# Side-chain edits at a nanobody interface with ribonuclease P protein

The target was the protein component of ribonuclease P from Acidobacteriota, part of the enzyme that matures the 5′ ends of transfer RNAs. Its binding site combined a helix near the C terminus, the tail beyond it, and neighbouring strands and loops.

Target sequence: MQSNLRGSNDFQRVYRTGKRYEGHLLTVFLLPNSLKQHRLGITASRKALGKAVDRNRAKRLLREAFRLTKPRLEQLKKRYDWVLNARGSLLSLDSRRPSDEFEQMIARVESEEAAASVVQAQLV

Starting nanobody sequence: QLQLVESGGGLVQAGGSMRLSCAASGTVSPTLMGWHRQAPGKQRELVAKIYFIWPDYDDSVKGRFTISRDNTKNTVYLQMNSLKVEDTAVYYCAALSASSGSKVYWGQGTQVTVSS

Structure prediction before any mutation:
Amino acid sequence: MQSNLRGSNDFQRVYRTGKRYEGHLLTVFLLPNSLKQHRLGITASRKALGKAVDRNRAKRLLREAFRLTKPRLEQLKKRYDWVLNARGSLLSLDSRRPSDEFEQMIARVESEEAAASVVQAQLV
Amino acid sequence: QLQLVESGGGLVQAGGSMRLSCAASGTVSPTLMGWHRQAPGKQRELVAKIYFIWPDYDDSVKGRFTISRDNTKNTVYLQMNSLKVEDTAVYYCAALSASSGSKVYWGQGTQVTVSS
Repeated sequence: MQSNLRGSNDFQRVYRTGKRYEGHLLTVFLLPNSLKQHRLGITASRKALGKAVDRNRAKRLLREAFRLTKPRLEQLKKRYDWVLNARGSLLSLDSRRPSDEFEQMIARVESEEAAASVVQAQLV
Repeated sequence: QLQLVESGGGLVQAGGSMRLSCAASGTVSPTLMGWHRQAPGKQRELVAKIYFIWPDYDDSVKGRFTISRDNTKNTVYLQMNSLKVEDTAVYYCAALSASSGSKVYWGQGTQVTVSS
């Protein structure tokens, strides 16, 4: 089960200290949490997307992308707070699917998660 | 090639909190940063380390200490809560860089004293 980020302090912490992954359709920020589950935050700015209808549609697309990738997320060793930020291109006529892009980002996180354990062994 | 500047140490009562900072500067960027401590008559021991966003802690400080890193600069922080007299030590910032091989860079240390 997943829960949502709550309040601006959670979003700010992830933005300030998390790791950023930039894609064509969305930007993703993540930070390890000490919980038993991943948490999700979604942002869609007026500057990037304009009208409320478009922002709400963008948020719906990103929630769906997160839901579709949940089995892949559960394979990560750590649990994370995730912020998915919609880019304007998300609503364009593009053949790219946000779930595919997000899954590629999750694969990078998994690889770096494993690499971090190796690097950390160098400092004892 | 890499200089480490520590700050934030001092005297605190047991149960209190303290935050250490370490800024890295130089011609290379560190890939791994952390904190060690050395109490009088004891060997230097690892406290916490962090690679990007991934921390690792010695069991003696888990749940009480939090290491974090500012992604926009080479600065690491150690937030120390619920301090005990046993935490009294000189705290050293440590860093590794990929370009430096296995060489560990050390700060000059900052004294943390926890009084009962």

All structures and binding outcomes described here were computed, and none was measured in an assay. Numbering runs sequentially along each chain, without an antibody scheme.

In the starting model, the binder's CDR2 loop lay against the target's strands and helix, while CDR1, CDR3 and framework residues gathered around target Leu123 in the tail. Each step edited the best design so far, called the template, and was compared with it.

## 1. V104I

With V104I, the modelled interface deteriorated. Binder Val104 in CDR3 had rested against target Leu123. Isoleucine adds only a methylene group, but the variant could not be placed reliably, so its contacts offered no explanation. The starting design remained the template.

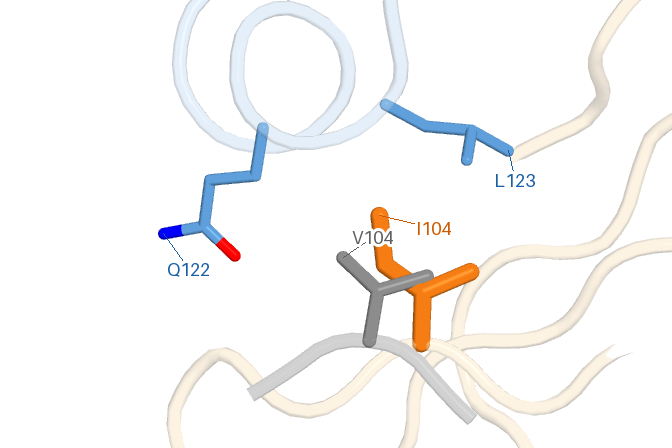
V104I beside target Gln122 and Leu123, with the old side chain in gray, the new one in orange and target residues in blue. Throughout, dashed lines are the polar contacts of just the one model drawn; a bond that most other predictions lack is treated as absent in the text.

## 2. D56T/L96M

The modelled interface deteriorated under D56T/L96M, and the pair was dropped. Binder Asp56 in CDR2 had only grazed target Gln120, whereas Leu96 in CDR3 lay against target Gln122 and Leu123. No dependable binding geometry emerged. Flexible methionine may have fitted the tail less well, although the lost charge could also have mattered.

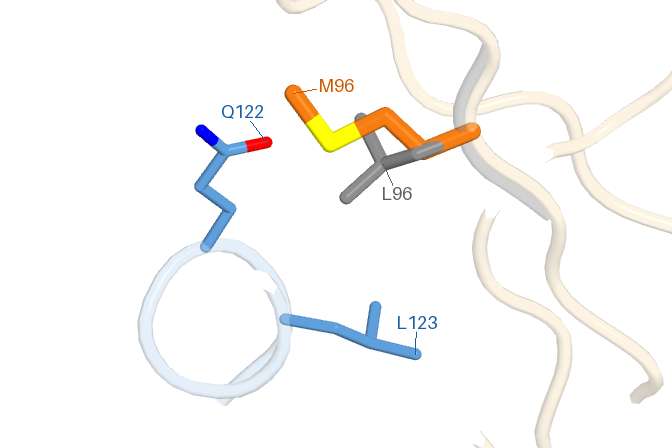
L96M, overlaid on the template's pose, near target Gln122 and Leu123.

## 3. M33V/W54F

M33V/W54F made the modelled interface deteriorate and was discarded. Binder Met33 in CDR1 had no lasting target contact. Trp54 in CDR2, however, had nestled among target Lys78, Glu112, Glu113 and Ala116 and hydrogen-bonded to target Tyr80. Phenylalanine is smaller and lacks the indole NH, a plausible cost, though the variant's placement was uncertain.

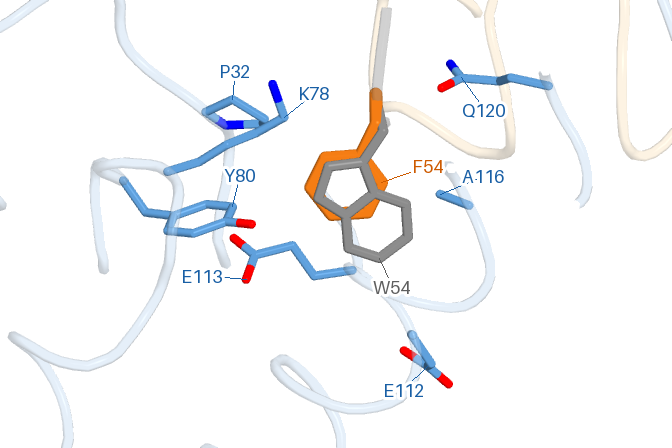
W54F, overlaid on the template's pose, among target Lys78, Tyr80, Glu112, Glu113 and Ala116.

## 4. K49W/F52Q

After K49W/F52Q, both in CDR2, the modelled interface deteriorated and the template stood. Binder Lys49 had hydrogen-bonded to the backbone of target Gln120 and Leu123, while binder Phe52 only brushed target Lys19. Lysine suits exposed carbonyls at a helix end, and bulky tryptophan probably could not stand in, but no trustworthy pose was available to confirm this.

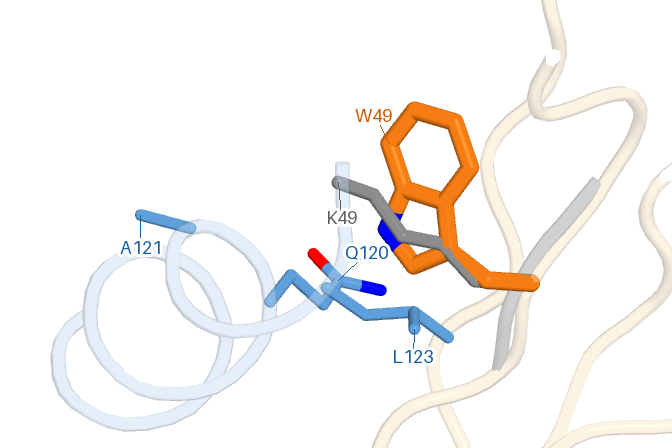
K49W, superposed on the template, beside target Gln120, Ala121 and Leu123.

## 5. I53L/D56K

The CDR2 pair I53L/D56K led to a deterioration of the modelled interface and was set aside. Binder Ile53 had fitted a patch formed by target Gly18, Lys19, Leu30, Leu31 and Pro32. Leucine keeps the hydrophobicity but branches differently. With the docking unresolved, that change could not be separated from the charge reversal at binder position 56.

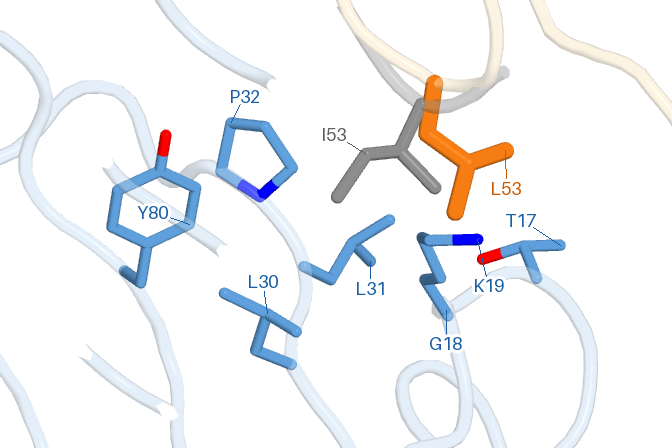
I53L, superposed on the template, against target Gly18, Lys19, Leu30, Leu31 and Pro32.

## 6. Y51F/W54F

When Y51F/W54F was applied, the modelled interface deteriorated, leaving the template unchanged. Binder Tyr51 in CDR2 had lain along target Ala116, Val119 and Gln120. Both edits preserved an aromatic ring while removing a polar group, yet no convincing pose resulted. Aromatic character alone therefore seemed insufficient at one or both positions.

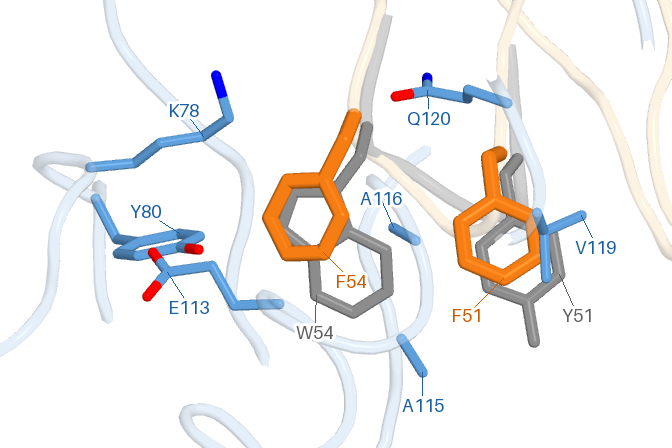
Y51F/W54F, overlaid on the template's pose, near target Tyr80, Ala116, Val119 and Gln120.

## 7. L32I/W54K

The modelled interface deteriorated with L32I/W54K, and neither edit was kept. Binder Leu32 in CDR1 had touched target Val119, Gln120 and Leu123. The new contacts could not be assigned. Lysine at binder position 54 might in principle pair with target Glu112 or Glu113, but it lacks the broad, flat surface that tryptophan had supplied.

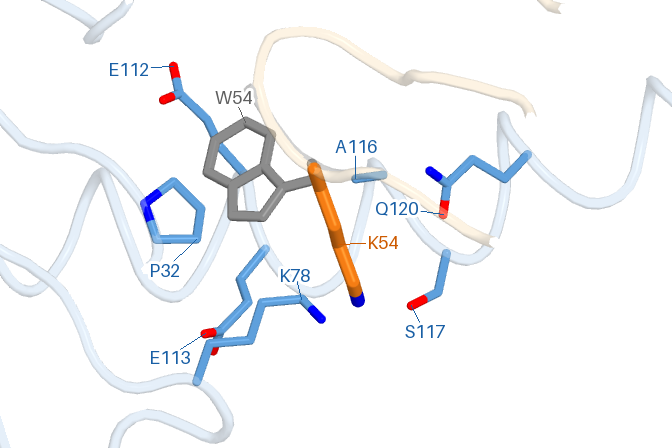
W54K, superposed on the template, near target Lys78, Glu112, Glu113 and Ala116.

## 8. P55E/L96E

P55E/L96E caused the modelled interface to deteriorate and was rejected. Binder Pro55 had only skimmed target Lys78 and Gln120, but its ring may have shaped CDR2. Glutamate at binder position 96 also put a charge where leucine had met target Leu123. Either change might explain why the variant found no well-defined pose.

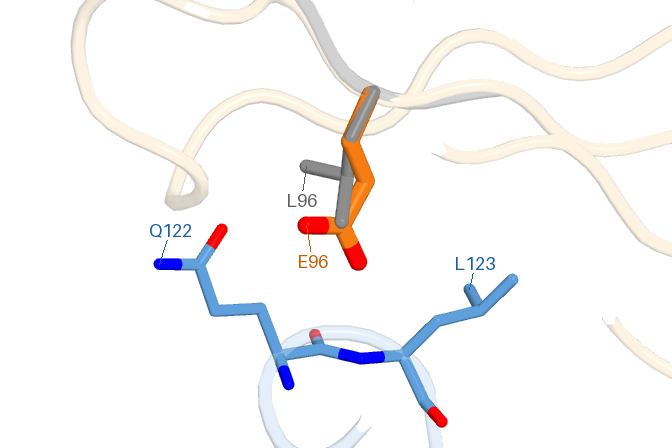
L96E, overlaid on the template's pose, beside target Gln122 and Leu123.

## 9. Y51S/A98L

Under Y51S/A98L, the modelled interface deteriorated, so the starting design stayed as template. Binder Ala98 in CDR3 had made no persistent contact, whereas binder Tyr51 had covered part of the target helix. Serine is probably too short to cover the same surface, although the variant's orientation was too uncertain to show this.

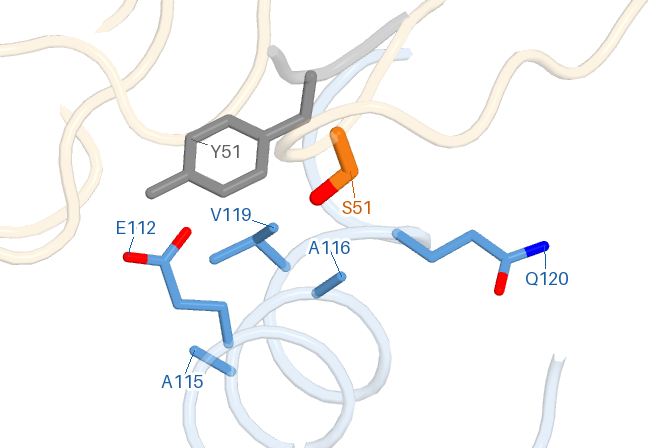
Y51S beside target Ala116, Val119 and Gln120.

## 10. T31D/A98L

With T31D/A98L, the modelled interface improved, and this variant became the template. Binder Leu98 reached target Val119, while position 31 in CDR1 had no stable target contact before or after. Binder Ser102 gained a hydrogen bond to target Gln122. Meanwhile, binder Asn71 lost its bond to the target Gly18 backbone, and binder Leu96 left target Leu123.

The added hydrophobic contact was a plausible source of the gain, but neither edit was tested alone. The result also pointed to Y51S as the likelier liability in step 9.

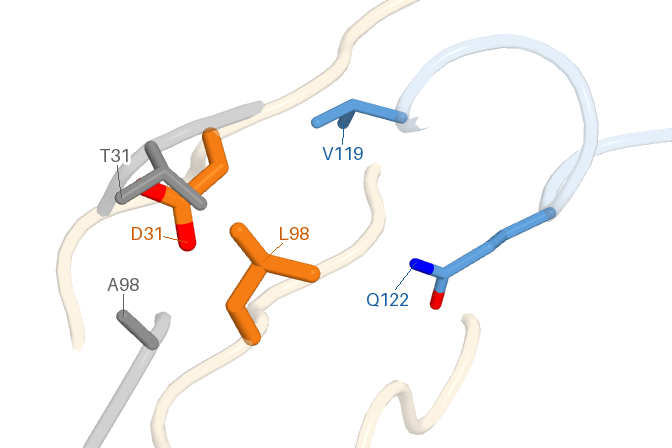
T31D/A98L with target Val119 and Gln122.

## 11. S102R/V104I

The modelled interface improved after S102R/V104I, and both CDR3 edits were carried forward. Binder Arg102 kept the hydrogen bond to target Gln122 and also laid its longer side chain against that residue. Binder Ile104 met target Leu123, as valine had. Since V104I alone had been unfavourable in step 1, either arginine supplied the benefit or isoleucine suited the altered loop better.

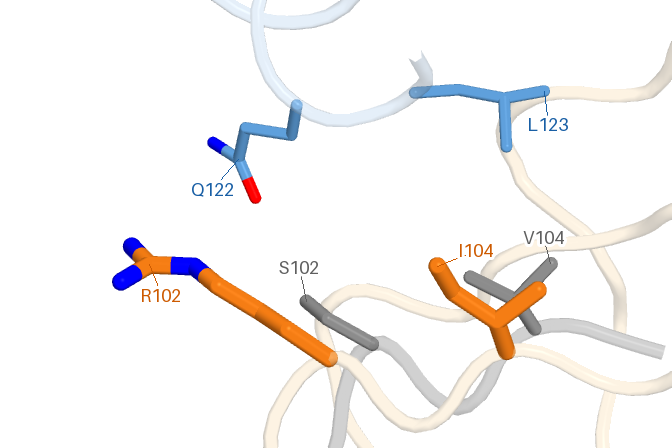
S102R/V104I beside target Gln122 and Leu123.

## 12. F52E

F52E improved the modelled interface and entered the template. In the preceding template, binder Phe52 had held no consistent contact, whereas glutamate formed a salt bridge with target Lys19. Neighbouring binder Ile53 also recovered contact with target Leu31. This single edit probably helped by replacing an idle hydrophobic ring in CDR2 with a charge complementary to the target strand.

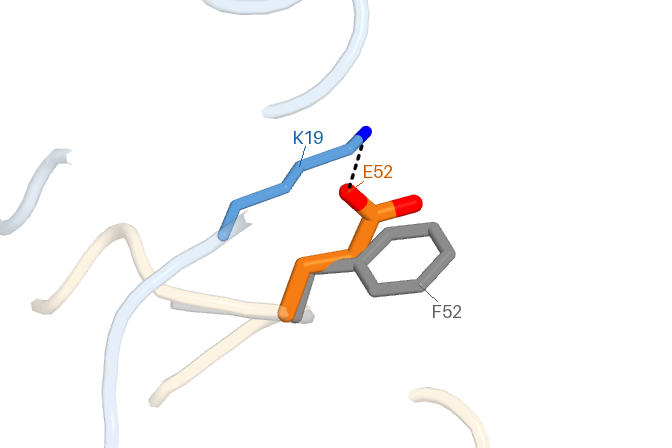
F52E beside target Lys19.

## 13. L32S/L98I

With L32S/L98I, the modelled interface deteriorated sharply, and the pair was dropped. Binder Leu32 had packed against target Gln120 and Leu123; serine still touched the latter and hydrogen-bonded to the former. Binder Ile98 retained the contact with target Val119. Elsewhere, binder Tyr51 gained contact with target Gln120, but framework His36 lost its packing against target Leu123.

A looser hydrophobic enclosure of the tail may have outweighed the new hydrogen bond, though a cost from L98I could not be excluded.

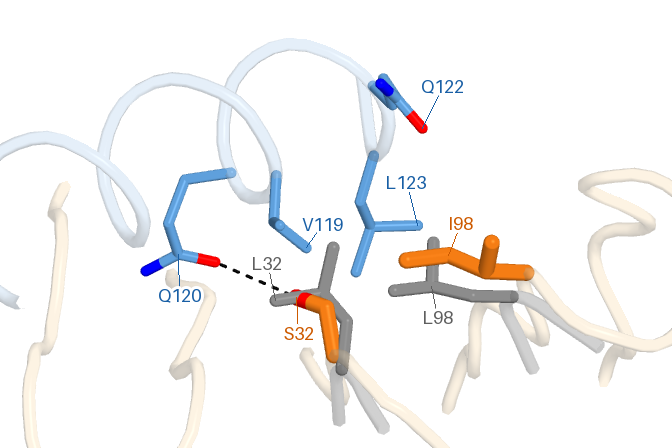
L32S/L98I with target Val119, Gln120, Gln122 and Leu123.

## 14. I53E

I53E produced a large deterioration of the modelled interface and was not retained. Binder Ile53 had occupied the mostly nonpolar patch around target Leu30, Leu31 and Pro32, and the variant had no credible docking arrangement. Burying a carboxylate there was presumably costly, even with target Lys19 nearby. The side chain favoured at binder position 52 was thus poorly tolerated one residue along.

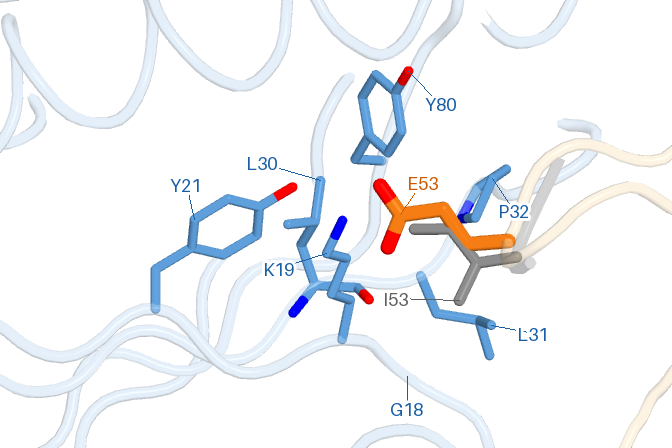
I53E, superposed on the template, near target Lys19, Leu30, Leu31 and Pro32.

## 15. L32I/I50M

The modelled interface deteriorated under L32I/I50M, and the template was kept. Binder Ile32 still met target Leu123 but traded target Gln120 for Val119, while binder Tyr51 picked up contact with target Gln120. Position 50 in CDR2 stayed at the fringe of the interface with either side chain. These modest shifts did not clearly explain the loss.

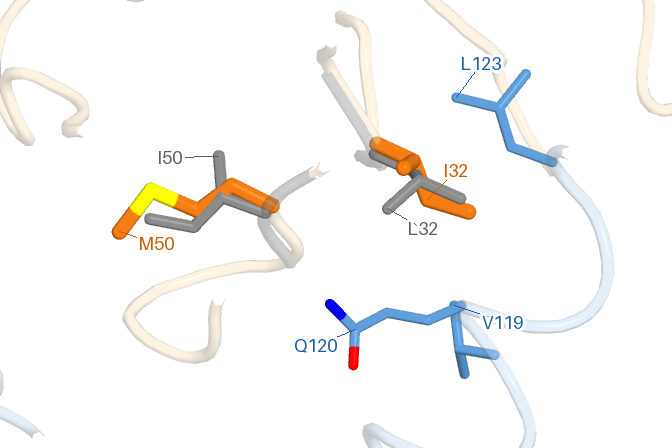
L32I/I50M near target Val119, Gln120 and Leu123.

## 16. E52L/W54F

After E52L/W54F, the modelled interface deteriorated markedly, and both edits were discarded. Binder Leu52 lost the salt bridge to target Lys19. Binder Phe54 kept tryptophan's packing partners and its backbone hydrogen bond to target Gln120, but lost the bond to target Tyr80. Binder Ile53 also slipped from target Leu31, while binder Tyr51 gained contact with target Gln120. The missing polar interactions probably mattered, in unknown proportions.

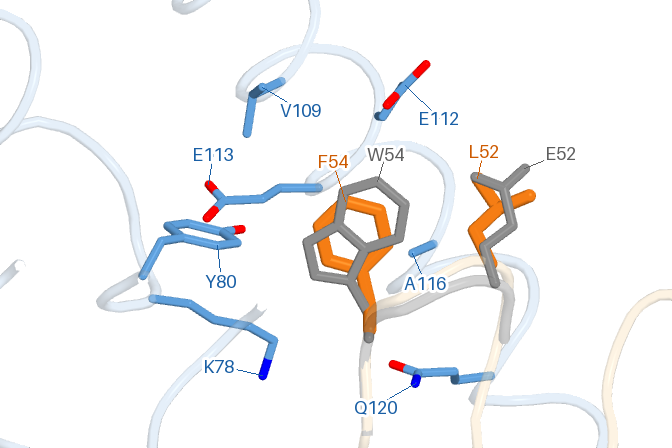
E52L/W54F with target Lys78, Tyr80, Glu112, Glu113, Ala116 and Gln120.

## 17. Y51F/W54N

Y51F/W54N made the modelled interface deteriorate severely and was rejected. Binder Tyr51 had rested on target Ala116 and Val119, and binder Trp54 had spanned the helix and target Tyr80. No reliable complex was predicted. Losing the indole was a larger chemical change than losing the hydroxyl, but this pair could not apportion the effect.

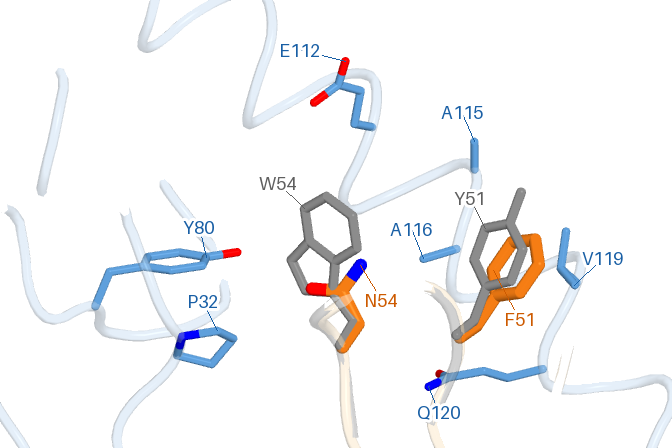
Y51F/W54N, overlaid on the template's pose, near target Tyr80, Glu112, Ala116 and Val119.

## 18. W54N

With W54N alone, the modelled interface deteriorated steeply, and the template stood. The binder again lacked a settled position, so this edit sufficed for a large loss even with binder Tyr51 intact. Asparagine can donate a hydrogen bond, but it probably lacked the reach and surface to engage target Tyr80 and the helix together.

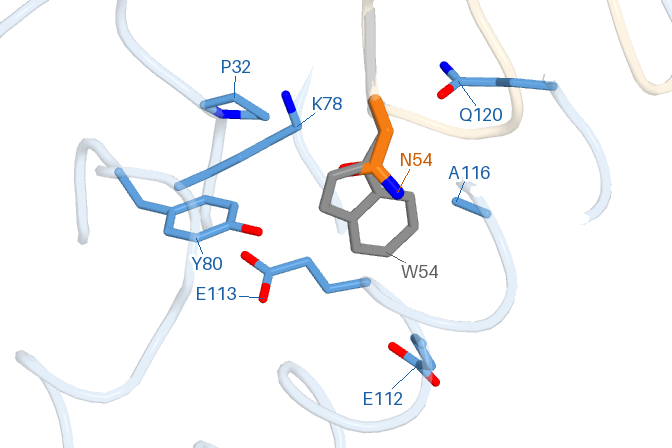
W54N, superposed on the template, among target Lys78, Tyr80, Glu112, Glu113 and Ala116.

## 19. I50R/I53T

The modelled interface deteriorated greatly with I50R/I53T, which was not adopted. Binder Arg50, like isoleucine before it, only grazed target Gln120. Binder Thr53 gave up isoleucine's close packing for glancing contacts with target Thr17, Lys19 and Pro32. Smaller and more polar, threonine probably underfilled the patch, although arginine might also have disturbed CDR2.

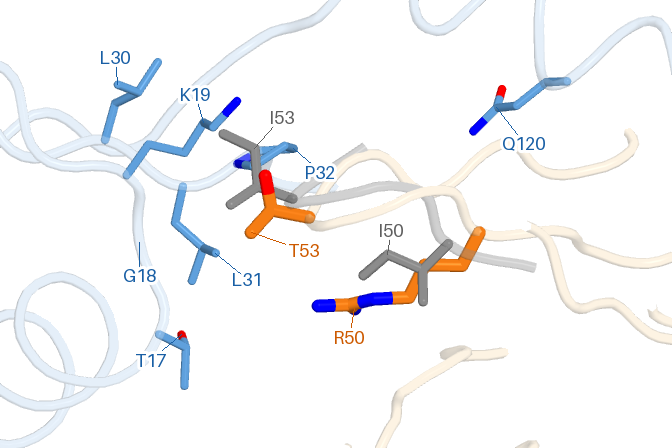
I50R/I53T with target Thr17, Lys19, Leu30, Pro32 and Gln120.

## The final design and the target's preferences

The best design was the template from step 12, carrying T31D/F52E/A98L/S102R/V104I. Its modelled interface was greatly improved over the start and was predicted with confidence. In this model, binder Pro55 also touched target Pro32, and framework Asn71 hydrogen-bonded to the backbone of target Tyr15 and Arg16.

Final nanobody sequence: QLQLVESGGGLVQAGGSMRLSCAASGTVSPDLMGWHRQAPGKQRELVAKIYEIWPDYDDSVKGRFTISRDNTKNTVYLQMNSLKVEDTAVYYCAALSLSSGRKIYWGQGTQVTVSS

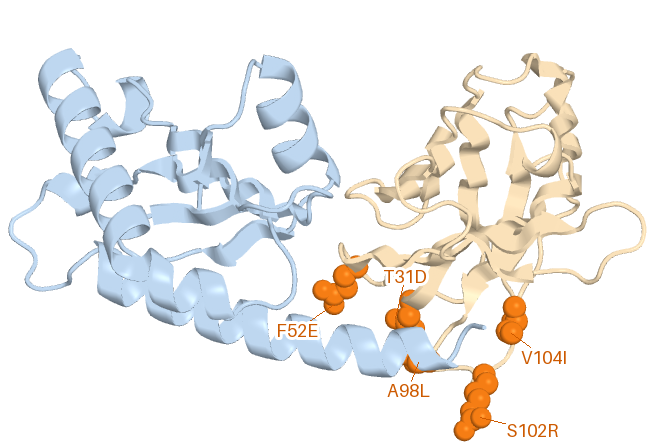
The final complex, with the target in pale blue, the binder in pale orange and side chains differing from the start as orange spheres.

The predictions favoured an interface centred on the binder's CDR2, where single edits gave the clearest evidence. Position 54 called for tryptophan, a large ring able to donate a hydrogen bond to target Tyr80. Position 53 suited hydrophobic isoleucine against the target strands, and position 52 suited glutamate facing target Lys19. Paired edits gave less direct support for binder Tyr51 along the helix and binder Lys49 against the backbone at its end.

Toward the tail, the favoured binder enclosed target Leu123 with its own Leu32, His36, Lys49 and Ile104. Binder Leu98 covered target Val119, and binder Leu96 lay against target Gln122, which binder Arg102 had also engaged when introduced.

The predictions argued against shrinking binder Trp54, placing polar or charged residues at binder position 53, or thinning the hydrophobic surroundings of target Leu123. They favoured preserving those anchors while giving underused neighbouring positions a matching charge or a nonpolar contact.